# Substitutions in a minibinder against a Devosia RsaL-like protein

The target was the RsaL-like HTH domain-containing protein from Devosia.

Target sequence: MLTKDDILALRGDLNESQQKFASRFGLTQTAVSRWETEGPPQKGLVAMALEKLRARTPATPSSEEVA

Starting binder sequence: MDLDEEDERYLRKLIKRILRELAKRANITPAMLKLIIEIAKDIWRKRSRGKDPKKRVDEFFRRFKEAFEDYLEEVARDRRRRRRRRRRR

This is the structural model for those sequences.
Amino acid sequence: MLTKDDILALRGDLNESQQKFASRFGLTQTAVSRWETEGPPQKGLVAMALEKLRARTPATPSSEEVA
Amino acid sequence: MDLDEEDERYLRKLIKRILRELAKRANITPAMLKLIIEIAKDIWRKRSRGKDPKKRVDEFFRRFKEAFEDYLEEVARDRRRRRRRRRRR
Repeated sequence: MLTKDDILALRGDLNESQQKFASRFGLTQTAVSRWETEGPPQKGLVAMALEKLRARTPATPSSEEVA
Repeated sequence: MDLDEEDERYLRKLIKRILRELAKRANITPAMLKLIIEIAKDIWRKRSRGKDPKKRVDEFFRRFKEAFEDYLEEVARDRRRRRRRRRRR
């Protein structure tokens, strides 16, 4: 199941603001802020869309060399 | 008919018609519409593997309607919180 931490990680992997991330779903920054503090929806189209977006967003383990 | 491929093409056309009408009301973006189509295909393929085509169609619409209503609730909740924030100082 997706958690608020999963949302933070996904948006970070996409390198998007809350507003830009929310626009993917036709929602505002307020919805994403709530997901990141209280948790995302666990069922319905939003939950399913989040899972598909995560599956399409590679999290390359060695892509960052900022250290 | 027995062929799932023909059912999938028909379902895709039917879903596009429904979503086109709903998109006018909900301001669904093209990106969200593409995701919704992919989700609908998953619901069709993962649910109702039975041989009764009418029950399969009914189950699909029931599942999809529930999922879409949840989305509309998120939209409504988003709009309600914005109105409440205006009254705060």

All structures and effects on binding described here were computed, and none has been tested by experiment.

## The chain ends and charged interface positions

Round 1 put glutamate in place of the binder's Asp70, which lay against target Lys43 and Gly44 from helix 3. With this substitution, predicted binding was essentially unchanged from the parent sequence, meaning the best design so far, and the parent was kept. Glu70 touched the same residues and added a salt bridge to Lys43. Exposed ion pairs compete with water, which may explain why this one brought no clear gain.

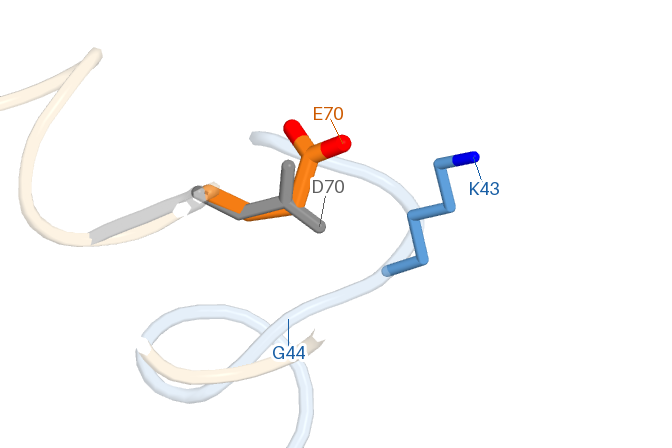
Glutamate (orange, new side chain) in place of binder Asp70 (gray, old side chain), with target Lys43 and Gly44 in blue. Each close-up shows one of several predicted models, with close polar atoms joined by dashes; the text follows the consensus of the predictions, so the two can differ.

Round 2 put serine in place of the binder's N-terminal Met1, which had no persistent contact with the target. The Ser1 form was predicted to grip the target more tightly and became the parent sequence. Serine made no lasting contact either, although binder Glu74 now reached target Val46. The contacts offered no clear explanation for the gain.

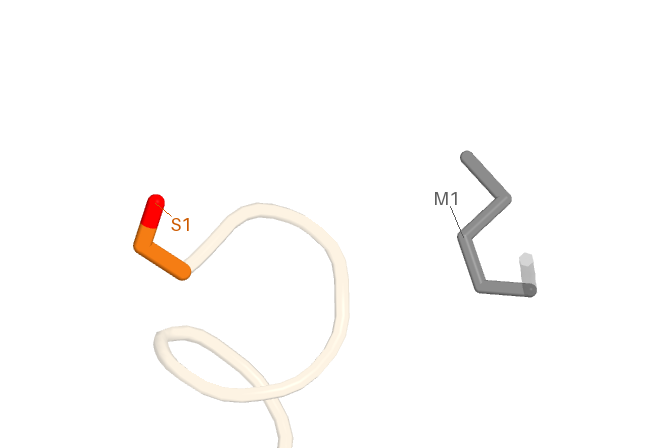
Serine in place of binder Met1, with the old binder superimposed on the new pose and no target residue near enough to draw.

Round 3 tested methionine in place of Asp42, a helix 2 residue that formed a salt bridge with target Lys52. The substitution made the binder less sticky toward the target in the model and was discarded. Met42 leaned against target Met48 instead, and this nonpolar contact apparently did not make up for the lost charge pairing.

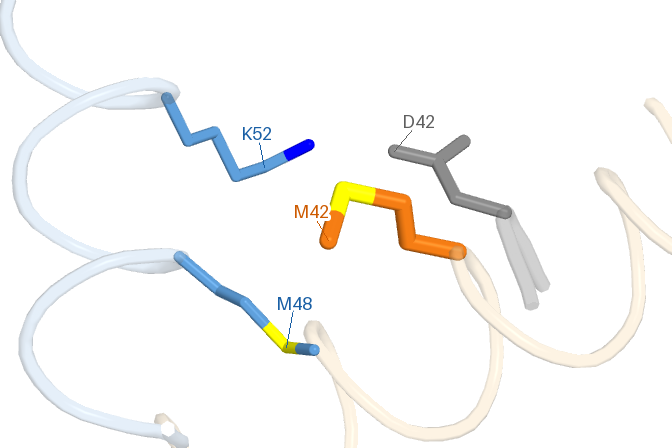
Methionine in place of binder Asp42, with target Met48 and Lys52.

Round 4 introduced leucine in place of Arg77, which touched target Arg34 and brought two positive charges close together. The swap was expected to leave an equally good binder and was not retained. Leu77 still touched Arg34 without the like charge, suggesting that the repulsion had cost little.

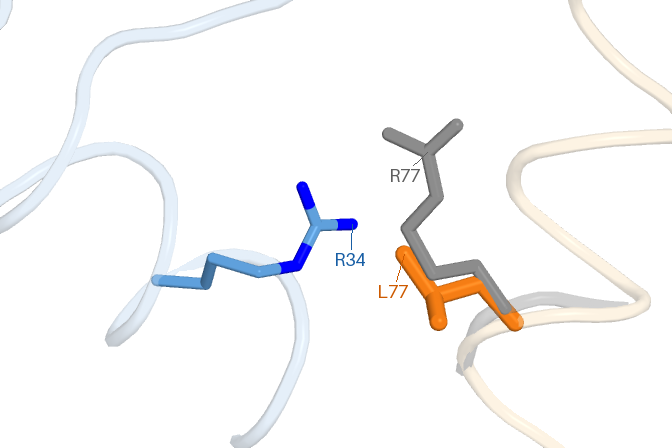
Leucine in place of binder Arg77, with target Arg34.

## The middle of helix 3 and the loop before helix 2

Round 5 put leucine in place of Ala67, which nestled against target Gly44, Leu45 and Met48 and shared a backbone-to-backbone hydrogen bond with Leu45. Relative to the parent sequence, the variant was computed to bind less potently, and it was dropped. Leu67 kept the same neighbors but lost the hydrogen bond. Elsewhere, binder Met32 reached target Leu45, and binder Glu74 lost its salt bridge to target Arg34. The larger side chain probably kept the backbones from approaching closely.

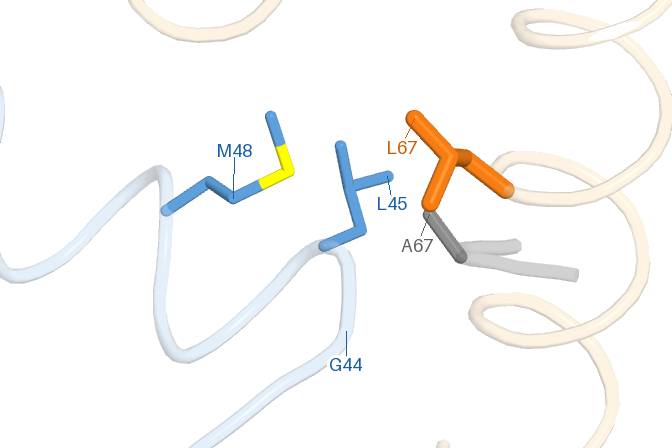
Leucine in place of binder Ala67, with target Gly44, Leu45 and Met48.

Round 6 combined leucine in place of Tyr71 with glutamine in place of Glu74. Tyr71 had contacted target Phe25, Leu45 and Val46 and hydrogen-bonded to the Phe25 backbone, while Glu74 had paired with target Arg34 and touched Pro41 and Val46. When these substitutions were introduced, predicted binding was greatly weakened, and the parent was kept. The variant could not be placed reliably on the target, so its contacts were unknown. Leucine lacks the ring and hydroxyl of tyrosine, and glutamine lacks the charge of glutamate, but their effects could not be separated.

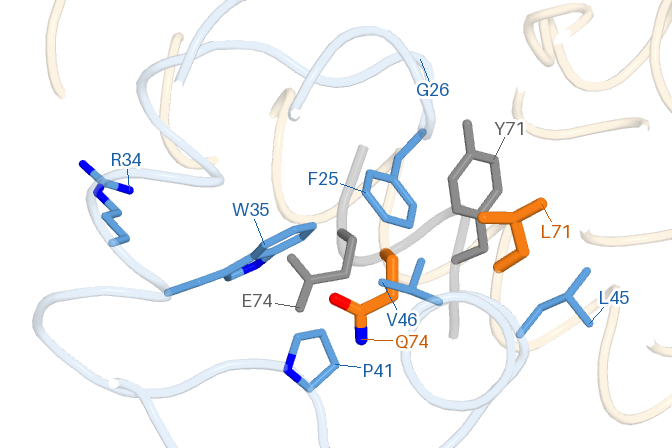
Leucine in place of binder Tyr71 and glutamine in place of Glu74, with target residues including Phe25, Arg34, Pro41, Leu45 and Val46.

Round 7 paired proline in place of Thr29 with aspartate in place of Arg63. Thr29, in a loop, had hydrogen-bonded to the backbone of target Arg24, whereas Arg63 had no stable target contact. This form was modeled as gripping the target more tightly and became the parent sequence. Pro29 rested against target Phe25 and Gly26, and Asp63 made no lasting contact. Proline may have stiffened the loop, and aspartate reduced the binder's positive charge, but neither was tested alone. As in round 5, binder Met32 gained target Leu45 and binder Glu74 lost its salt bridge, so those shifts evidently decided neither outcome on their own.

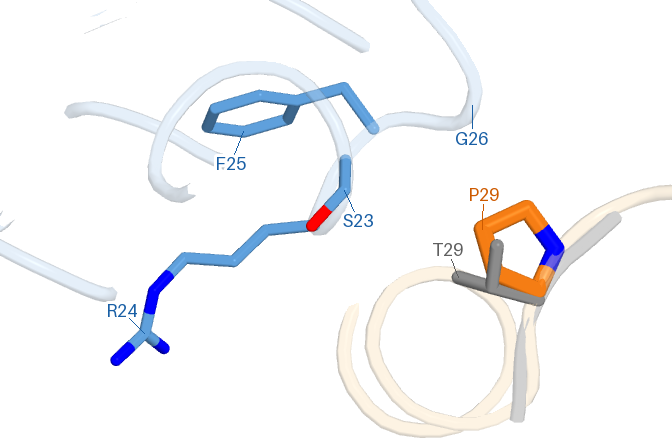
Proline in place of binder Thr29, with target Ser23, Arg24, Phe25 and Gly26.

Round 8 tested alanine in place of Phe68, which lay against target Leu45. The binder was predicted to be no more or less sticky toward the target, and Phe68 was kept. Ala68 only grazed Leu45. The ring may have been dispensable because several other binder residues also covered that leucine.

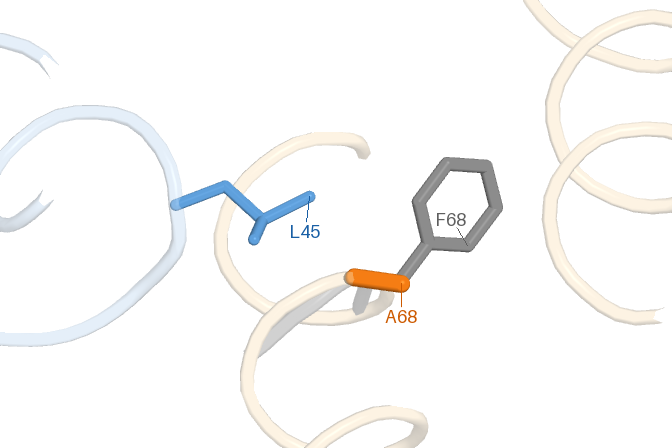
Alanine in place of binder Phe68, with target Leu45.

## The surfaces facing target Thr28 and Ala49

Round 9 combined glycine in place of Asp52, a loop residue without steady target contact, with alanine in place of Asp78. Asp78 had touched target Leu27 and Thr28 and hydrogen-bonded to the backbone and side chain of Thr28. Swapping in the pair was expected to leave a weaker binder, and it was rejected. Ala78 merely touched Thr28, and binder Leu35 lost contact with target Leu53. The missing hydrogen bonds were a plausible cause, although glycine could also have loosened the loop.

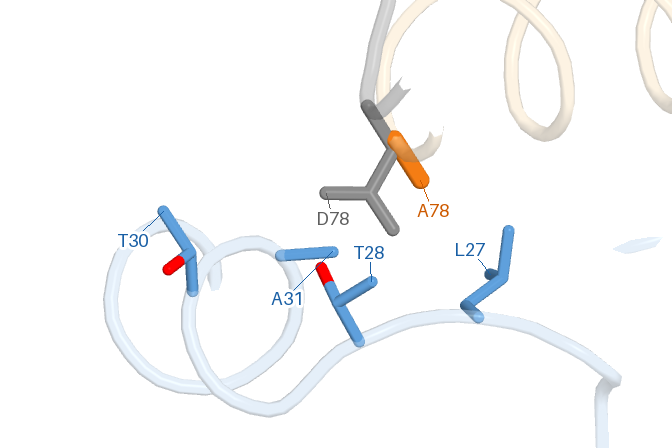
Alanine in place of binder Asp78, with target Leu27, Thr28, Thr30 and Ala31.

Round 10 put tyrosine in place of Ile39 and serine in place of Asp78, the partner of target Thr28. Ile39, in helix 2, had fitted against target Leu45, Met48, Ala49 and Lys52. The variant was computed to bind far less potently than the parent sequence and was dropped. Tyr39 retained only Leu45 and Met48, while Ser78 touched target Leu27, Thr28 and Ala31 and hydrogen-bonded to Thr28 through its own backbone. Binder Met32, Leu35 and Glu38 also lost contacts, although Leu35 gained target Lys52. This round alone could not assign the loss to either substitution.

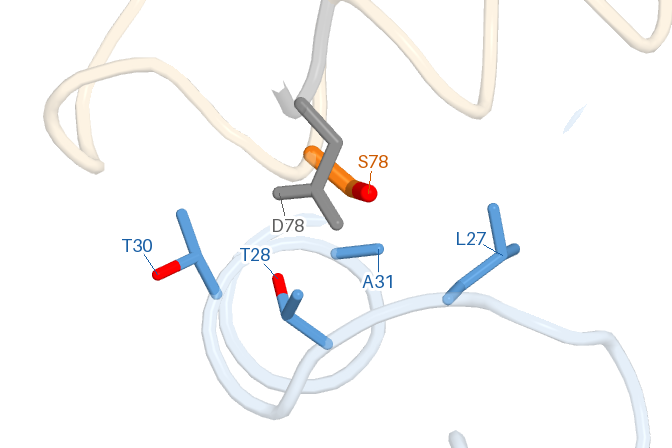
Serine in place of binder Asp78, with target Leu27, Thr28, Thr30 and Ala31.

Round 11 tested serine in place of Asp78 alone, again replacing the carboxylate bonded to target Thr28. When it was introduced, predicted binding remained essentially the same, and the parent was kept. Ser78 lost the packing against target Leu27 and Thr28 but preserved hydrogen bonding to the Thr28 backbone and side chain. The site therefore seemed to value hydrogen bonding over negative charge. Binder Leu35 again lost target Leu53, here without evident cost.

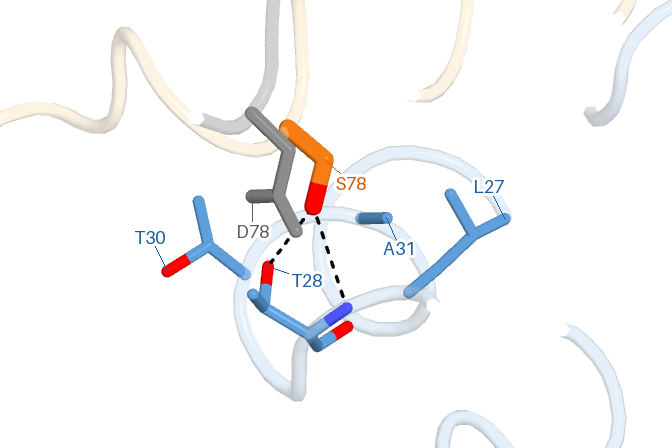
Serine alone in place of binder Asp78, with target Leu27, Thr28, Thr30 and Ala31.

Round 12 isolated tyrosine in place of Ile39, which had spanned target Leu45, Met48, Ala49 and Lys52. The Tyr39 form was predicted to grip the target far less tightly and was discarded. Tyrosine again missed Ala49 and Lys52, while binder Ala67 lost target Met48 and binder Leu35 gained target Lys52. The ring probably fitted poorly in a space suited to a branched aliphatic side chain, and this substitution was sufficient to account for round 10.

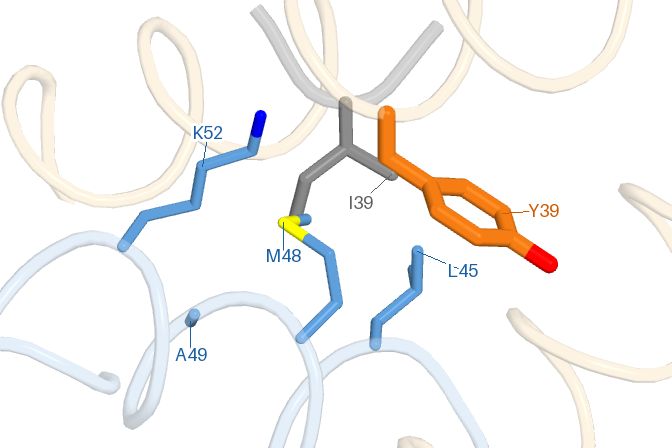
Tyrosine in place of binder Ile39, with target Leu45, Met48, Ala49 and Lys52.

## Packing along helices 2 and 3

Round 13 introduced phenylalanine in place of Leu35, which contacted target Ala49 and Leu53. The modeled binder was about as sticky toward the target as before, and the substitution was not adopted. Phe35 kept those neighbors and also reached target Lys52 and Arg56. The position apparently had room for a ring, but the broader contact brought no clear benefit.

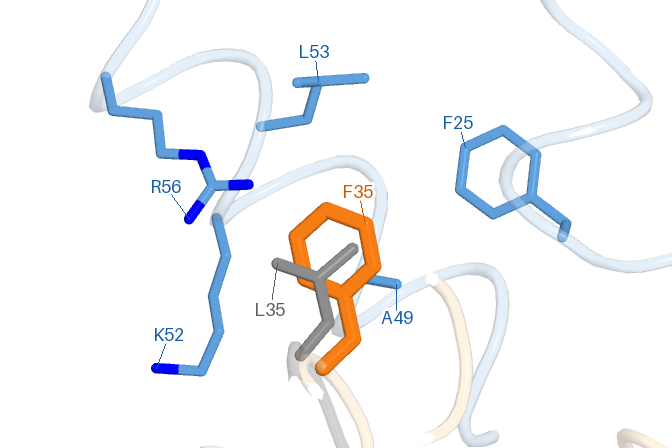
Phenylalanine in place of binder Leu35, with target Phe25, Ala49, Lys52, Leu53 and Arg56.

Round 14 put histidine in place of Tyr71, which bridged target Phe25, Leu45 and Val46. This swap was expected to leave a much weaker binder and was rejected. His71 still touched Leu45 and Val46 but lost the packing and hydrogen bond with Phe25. Binder Leu35 and Ile39 also lost target Leu53 and Lys52, respectively. Histidine was probably too short to span the site, a limitation that leucine in round 6 would have shared.

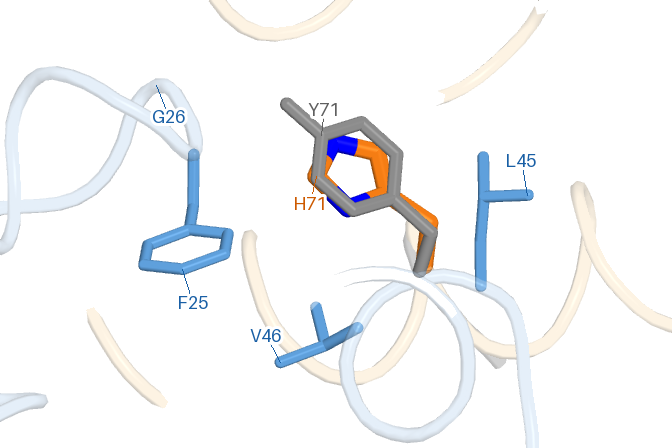
Histidine in place of binder Tyr71, with target Phe25, Gly26, Leu45 and Val46.

Round 15 combined valine in place of Ile39, the contact for target Leu45, Met48, Ala49 and Lys52, with lysine in place of Glu66, which had no persistent partner. The variant was computed to bind less potently than the parent sequence and was dropped. Val39 fell short of Ala49 and Lys52, and Lys66 brought a positive charge near target Lys43. Binder Asp70 lost contact with Lys43, and binder Glu38 lost its salt bridge to target Arg56, although binder Ala31 gained target Arg24. Looser packing, repulsion or both could have been responsible.

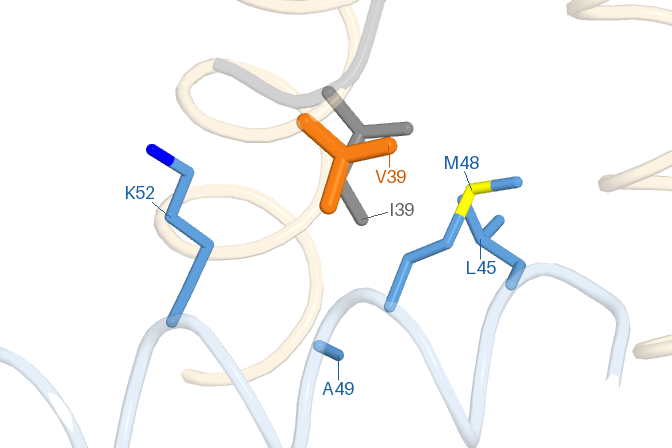
Valine in place of binder Ile39, with target Leu45, Met48, Ala49 and Lys52.

Round 16 paired alanine in place of Glu38 with isoleucine in place of Val75. Glu38 had touched target Lys52 and formed a salt bridge with Arg56, and Val75 had rested on target Leu27. With both introduced, predicted binding was essentially unchanged, and the parent was kept. Ala38 retained only Lys52, Ile75 still met Leu27, and minor contacts shifted elsewhere. The Arg56 salt bridge appeared dispensable, unless isoleucine offset its loss.

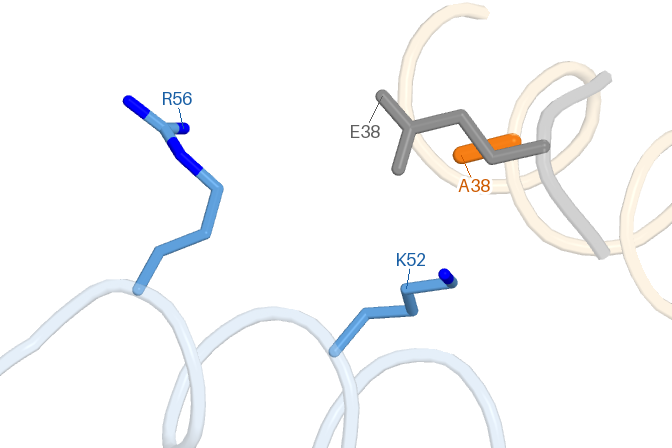
Alanine in place of binder Glu38, with target Lys52 and Arg56.

Round 17 tested valine in place of Arg77, which still sat against the like-charged target Arg34. The Val77 form was predicted to grip the target about as tightly and was not retained. Valine made no steady target contact, while binder Arg81 settled against Arg34. Together with round 4, this suggested that position 77 contributed little.

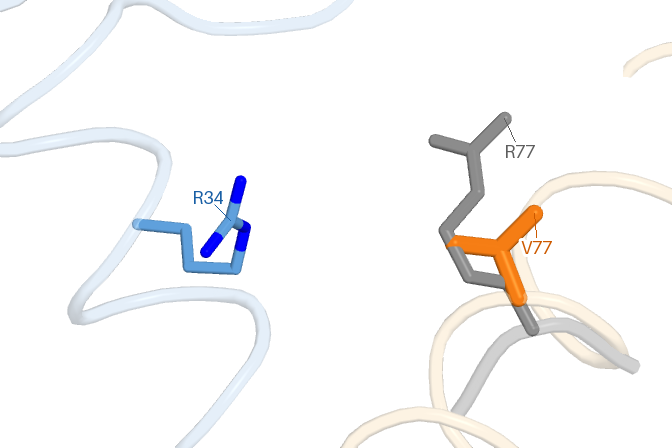
Valine in place of binder Arg77, with target Arg34.

## The resulting design and the target's preferences

The best design was the round 7 sequence, carrying serine in place of Met1, proline in place of Thr29 and aspartate in place of Arg63. It had a confidently modeled interface and was predicted to bind far better than the starting design.

Final binder sequence: SDLDEEDERYLRKLIKRILRELAKRANIPPAMLKLIIEIAKDIWRKRSRGKDPKKRVDEFFRDFKEAFEDYLEEVARDRRRRRRRRRRR

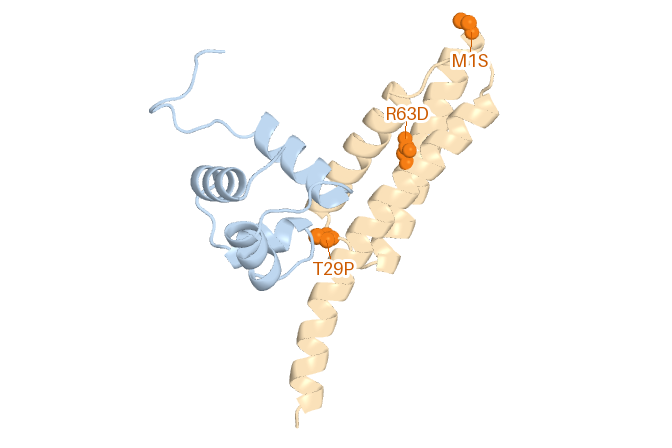
The whole final complex, with the target in pale blue, the binder in pale orange and side chains that differ from the start as orange spheres.

The predictions favored a close fit around target Phe25, Leu45, Met48 and Ala49. In the binder, this meant tyrosine at 71 to reach Phe25 and bond to its backbone, isoleucine at 39 to extend to Ala49 and Lys52, and a small residue at 67 to let the backbones meet. Around that core, they favored an acid at 42 for target Lys52 and a hydrogen-bonding aspartate or serine at 78 for target Thr28. Ser1 and the Pro29 and Asp63 pair were also preferred, for less certain reasons.

Binder positions 35, 68, 70 and 77 tolerated the substitutions tested, but added peripheral contacts and the removal of a like charge gave no clear predicted gain. The models argued against a shorter side chain at 71, a bulky ring at 39, a larger residue at 67 and loss of the charge at 42. Less conclusively, they also disfavored valine at 39, alanine at 78 and a positive charge near target Lys43.